The surface this binder covers on holo-[acyl-carrier-protein] synthase from Paenibacillaceae is a hydrophobic patch formed mostly by helices, with a strand along one edge and several basic side chains around the rim. The binder is a 63-residue minibinder that lays two helices against it. Every structure and binding outcome here comes from computational prediction, and none from an experiment.

Target sequence: MIYGIGHDILEIKRVERLLSGKLSEAFMIKVLTTKECELARNRGANKAEFVAGRFAAKEAITKAFGCGIGAIIGFHDIEILPDAWGKPWVQLSEEAWERLDLSGQIVDYAIHLSISHQREMASTYAIVEQLT

Starting binder: MSEEDEREEEVLDREERTLRRERRAVKAELRRSNSPARRSSNSRWLALIEEMIEELREERARR

At the start, the binder's second helix sets W45 against target L10, R14, V15, L18, F27 and F55, with binder L48 and M52 extending the contact across target F27 and K30. The first helix leans on target K22 and L23. Each variant is made from, and compared with, the best design so far, called the template.

For the V26F/S41K/R44W/L48E variant, binding to the target probably deteriorates sharply. No reliable pose emerges, so only the old contacts can guide us. Binder V26 grazed target R14, S41 hydrogen-bonded to target D8, R44 formed a salt bridge with target E59, and L48 rested on target F27, K30 and F55. A carboxylate against those aromatic rings is a plausible liability, but four simultaneous mutations leave the cause open.

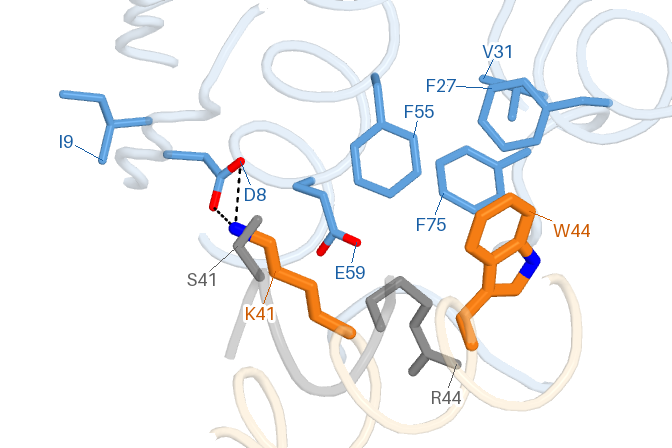
R44W and S41K near target D8, I9, F55 and E59, with old side chains gray, new ones orange and target residues blue. Dashes in these pictures mark polar contacts in a single prediction; a bond that most other predictions lack is treated as absent in the text.

The V11L/A37K variant is predicted to perform on par with the template. On the first helix, L11 loses valine's faint touch on target K22. On the second, K37 lies against target K63, which alanine barely reached. Elsewhere, the salt bridge between binder R44 and target E59 disappears, as does a close approach between the acids binder E29 and target E11. These shifts may be minor or may cancel, and neither mutation is kept.

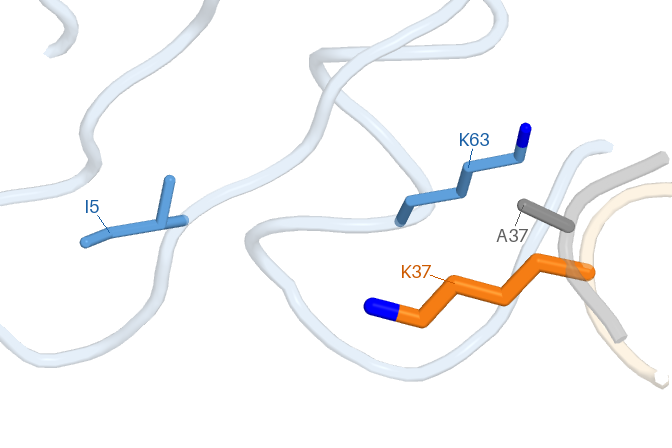
A37K near target I5 and K63, with the old binder laid onto the new pose.

Under E15K, the predicted affinity moves upward. Lysine lies against target K22 and L23 just as glutamate did, and a positive charge beside K22 is no obvious advantage, so the local contacts do not explain the gain. The second helix does settle differently: binder S41 gains a hydrogen bond to the backbone of target I9 and L48 reaches target V31, while R44 and I49 give up some packing. This variant becomes the template.

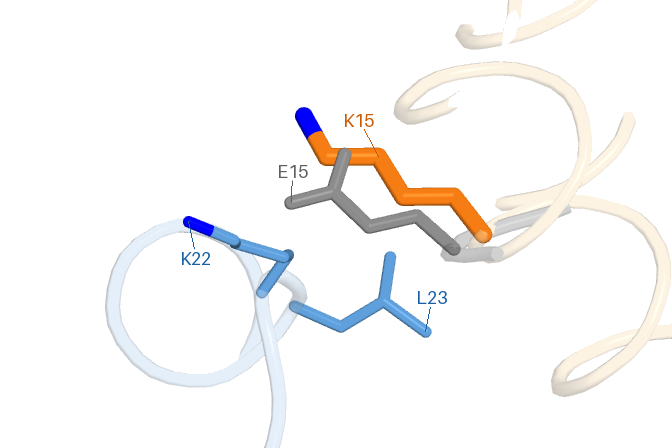
E15K beside target K22 and L23.

When it comes to K15Q, modelled binding gets much worse. Glutamine keeps the contact with target L23 but loses target K22. Binder E22 also stops packing against target R17, while V26 picks up target R14. Lysine's long chain may help seat the first helix, although these small shifts hardly account for so large a drop. K15 stays.

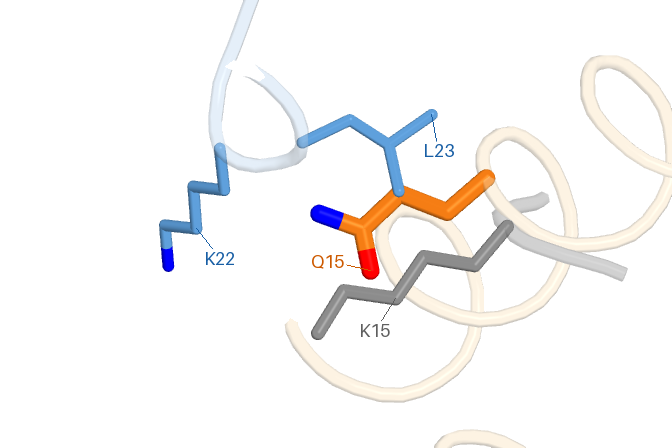
K15Q next to target K22 and L23.

For E51H, the prediction is unfavorable. On the second helix, E51 formed a salt bridge with target K30. Histidine still packs there and makes a hydrogen bond instead, but neighboring binder M52 loses its own contact with K30. The ring may disturb how that lysine lies against the helix, and the template keeps its glutamate.

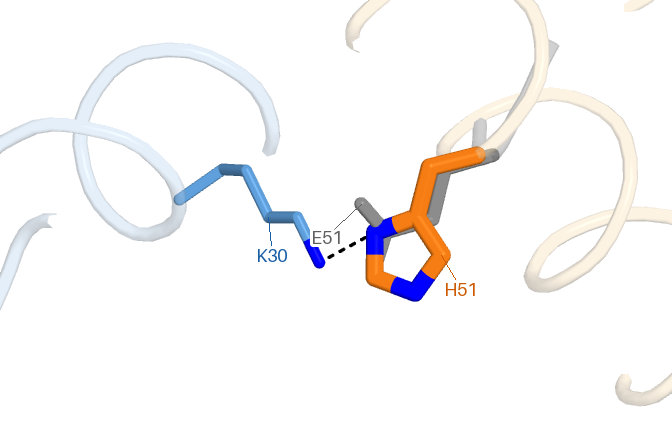
E51H beside target K30.

It would seem that A37F/N42F leaves the predicted affinity lower. Binder F37 gains packing on target H7 and D8 in the strand, but F42 gives up asparagine's hydrogen bond to target R14 and only brushes it. Binder S41 loses its bond to the backbone of target I9, and binder E22 gains a salt bridge to target R14 while losing packing on R17. The lost hydrogen bonds may outweigh the added contact. Both mutations are dropped.

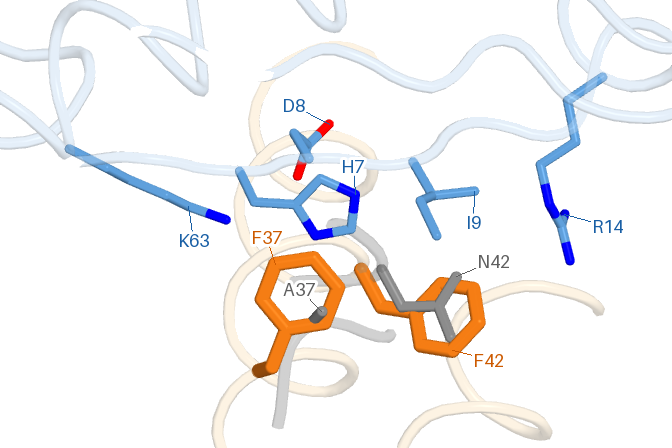
A37F and N42F among target H7, D8, I9, R14 and K63.

For the T18I/E22D/R38Y/E55I variant, binding probably weakens greatly. No dependable pose is found. In the template, binder T18 rests on target L23, R38 grazes target I9 and M121, and E22 and E55 form salt bridges with target R17 and K30, respectively. Shortening one acid and removing the other could undo both bridges, though no single mutation can be blamed. The template stands.

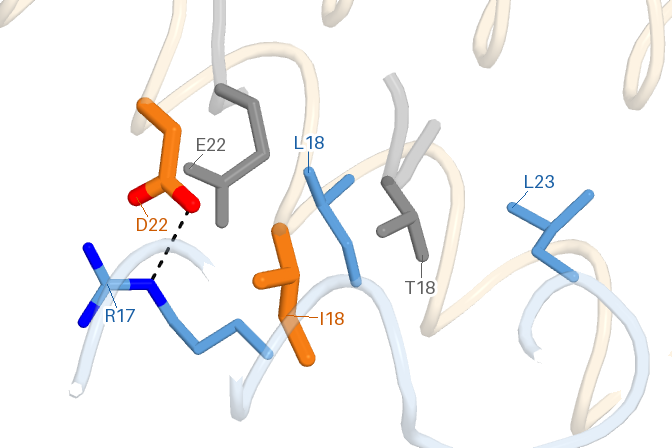
E22D and T18I near target R17, L18 and L23.

Against the target, the N42D/R44G variant is predicted to outperform the template. Aspartate is about the size of asparagine, and it turns the hydrogen bond with target R14 into a salt bridge. Glycine barely reaches target F55 and E59, giving up arginine's salt bridge to E59 but also removing a positive charge that sat close to target K63. Both mutations make the binder more negative beside basic residues, which may be the benefit, though their shares cannot be separated. Both enter the template.

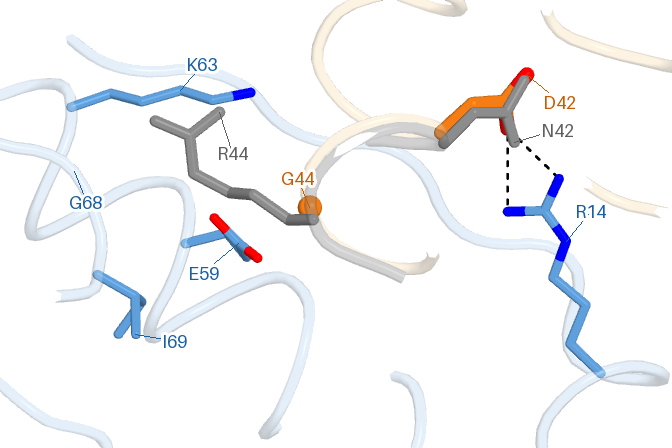
R44G and N42D with target R14, E59, K63, G68 and I69.

Under V11Q/K15Y, the computed affinity moves downward. Binder V11 packs against target K22 in this template, whereas the polar Q11 scarcely meets it. Y15 retains target L23 but also lets go of K22. The first helix thus loses most of its hold on that loop residue, a likely reason for the decline, and the variant is set aside.

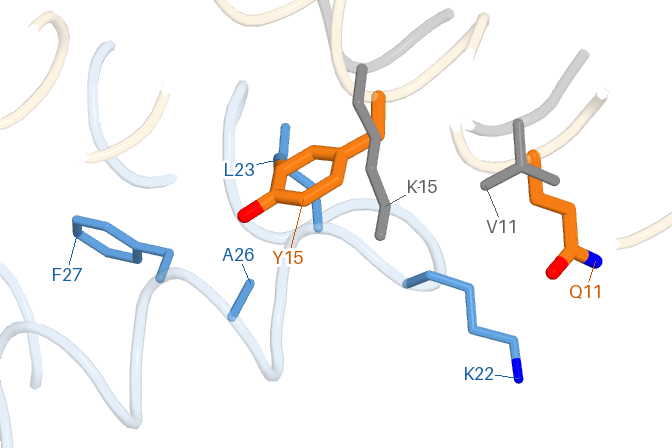
K15Y and V11Q near target K22, L23, A26 and F27.

Now, with R14M/K15A/W45Y/M52F, predicted binding gets far worse. Binder position 14 makes no lasting contact as either residue, and A15 loses target K22. Y45, smaller and more polar than tryptophan, no longer reaches target V15 or F27. Binder F52 adds target L23 and L48 adds target F75, evidently without making up the difference. Poorer filling of the hydrophobic patch is a reasonable suspect, but the loss of K15 may matter as much. Nothing is carried forward.

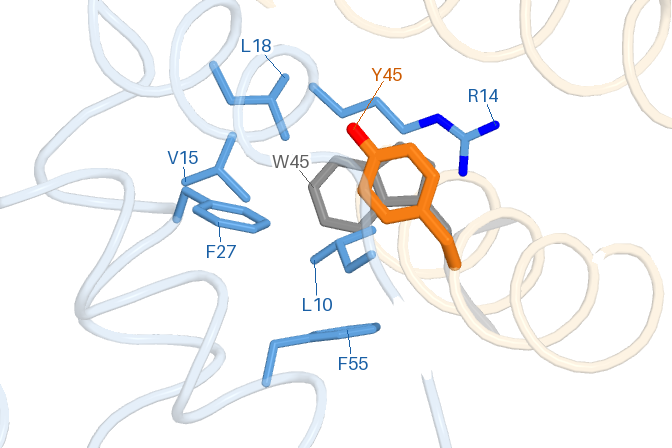
W45Y among target L10, R14, V15, L18, F27 and F55.

For R14N/E22M/L48E/E51D, the forecast is strongly unfavorable. The complex cannot be placed with confidence. Binder R14 had no stable contact, but E22M removes the acid paired with target R17, E51D shortens the one paired with target K30, and L48E puts a charge where leucine met target F27, V31 and F55. Both variants containing L48E lose the pose, which fits the high cost of burying a carboxylate without isolating it. The template is unchanged.

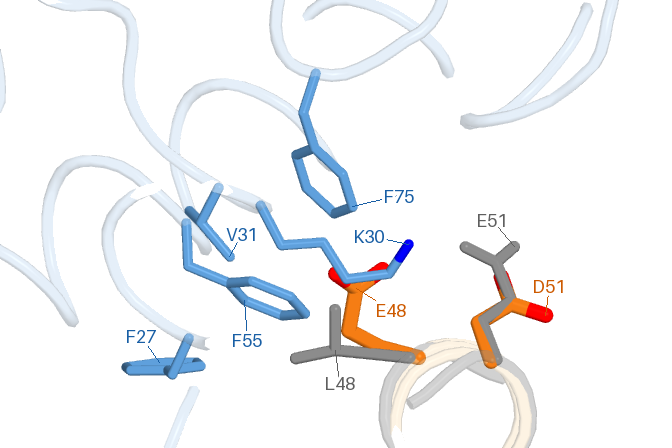
L48E and E51D near target F27, K30, V31, F55 and F75, with the variant laid onto the earlier design's pose.

It would seem that R21A leaves the modelled affinity about where it was. Neither arginine nor alanine at this first-helix position holds a steady contact with the target, so there is probably little to lose or gain. The template keeps R21.

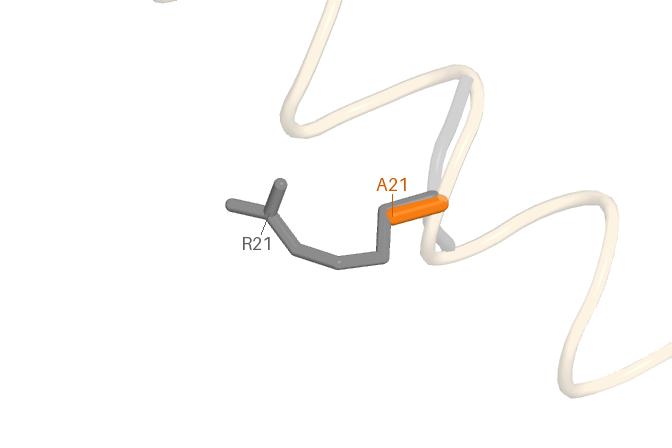
R21A, with no target residue close enough to be drawn.

For the S41K variant, binding probably deteriorates severely. Binder S41 hydrogen-bonded to both target D8 and the backbone of I9. Lysine still packs on I9, but makes neither bond and brings its charge close to target R14. Farther away, binder V11 loses target K22 and M52 loses target K30. This site appears to suit a small hydroxyl that can tuck against the strand, and S41K may well have contributed to the first variant's decline. Serine stays.

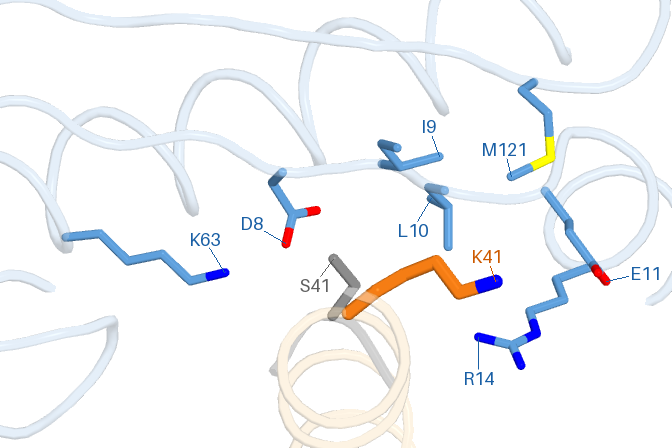
S41K among target D8, I9, L10, E11, R14, K63 and M121.

The V11I/A25L/E29S/A37L variant is predicted to do better than the template. Binder I11 keeps the contact with target K22, and L25 just reaches target R17. S29 gives up a salt bridge with target R14 but also ends the close approach to target E11. L37 packs along target H7, D8 and I9, where alanine only grazed H7, although binder S41 loses its bond to D8. Better coverage of the strand and less repulsion could both help. All four mutations are adopted, with no way to credit one alone.

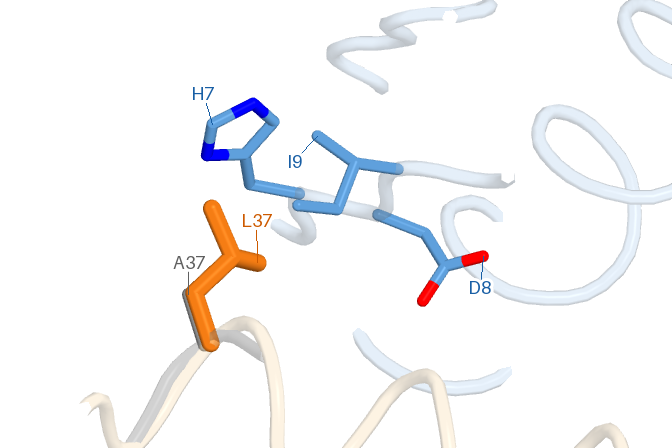
A37L against target H7, D8 and I9.

Under L19Y/L25Y, the expected affinity falls steeply. No trustworthy pose remains. Binder L19 rested on target L23, and L25 lay at the edge of the interface near target R17. Two bulky rings may keep the first helix from sitting down, but that is conjecture, and both leucines are retained.

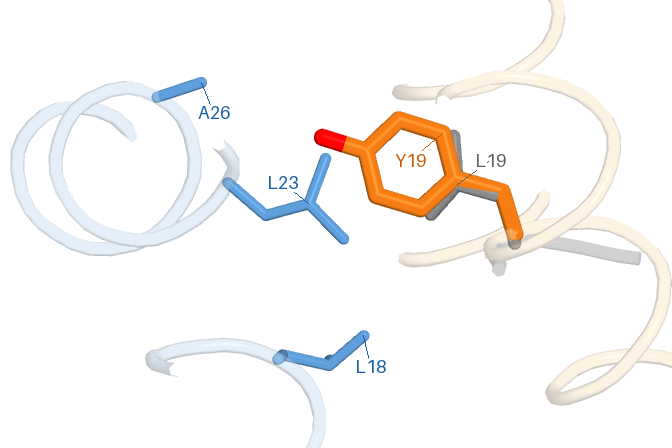
L19Y near target L18, L23 and A26.

When it comes to E51A, predicted binding stays about where it was. Alanine loses the salt bridge and nearly all contact with target K30, so that bridge appears dispensable, perhaps because binder E55 also pairs with K30. This suggests that the earlier cost of E51H came from accommodating histidine more than from losing the charge. The template keeps E51.

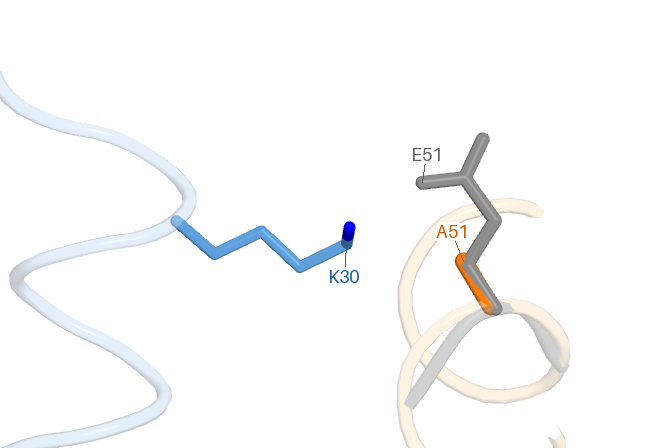
E51A beside target K30.

The best design overall carries V11I/E15K/A25L/E29S/A37L/N42D/R44G. It is predicted to bind far better than the starting binder, and its interface is modelled with confidence.

Final binder: MSEEDEREEEILDRKERTLRRERRLVKASLRRSNSPLRRSSDSGWLALIEEMIEELREERARR

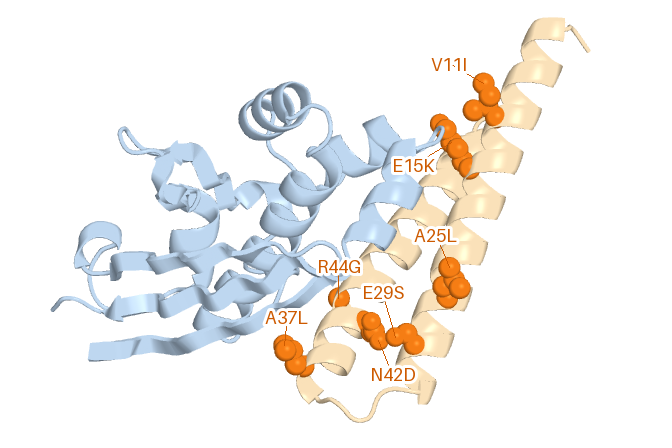
The whole final complex, with the target pale blue, the binder pale orange and side chains that differ from the start as orange spheres.

The predictions favor a hydrophobic center on the second helix: tryptophan at binder position 45, leucine at 48 and methionine at 52, together covering target L10, V15, L18, A26, F27, V31 and F55. Along the target's strand, they favor a small serine at binder 41, bonded to the backbone of I9, with leucine at 37 alongside. On the first helix they favor lysine at 15, with a branched hydrophobic residue at 11 against target K22, and T18 and L19 against target L23. The basic rim is met by acids: binder D42 for target R14, E22 for R17 and E55 for K30. Binder positions 21 and 51 tolerate alanine, and the best design does without arginine at 44 or glutamate at 29.

The clearest things to avoid, each tested alone, are lysine at binder 41, glutamine at 15 and histidine at 51. A charge at 48, tyrosine at 45, and aromatic rings at 19, 25 or 42 also look unpromising in the predictions, though each appeared only alongside other mutations.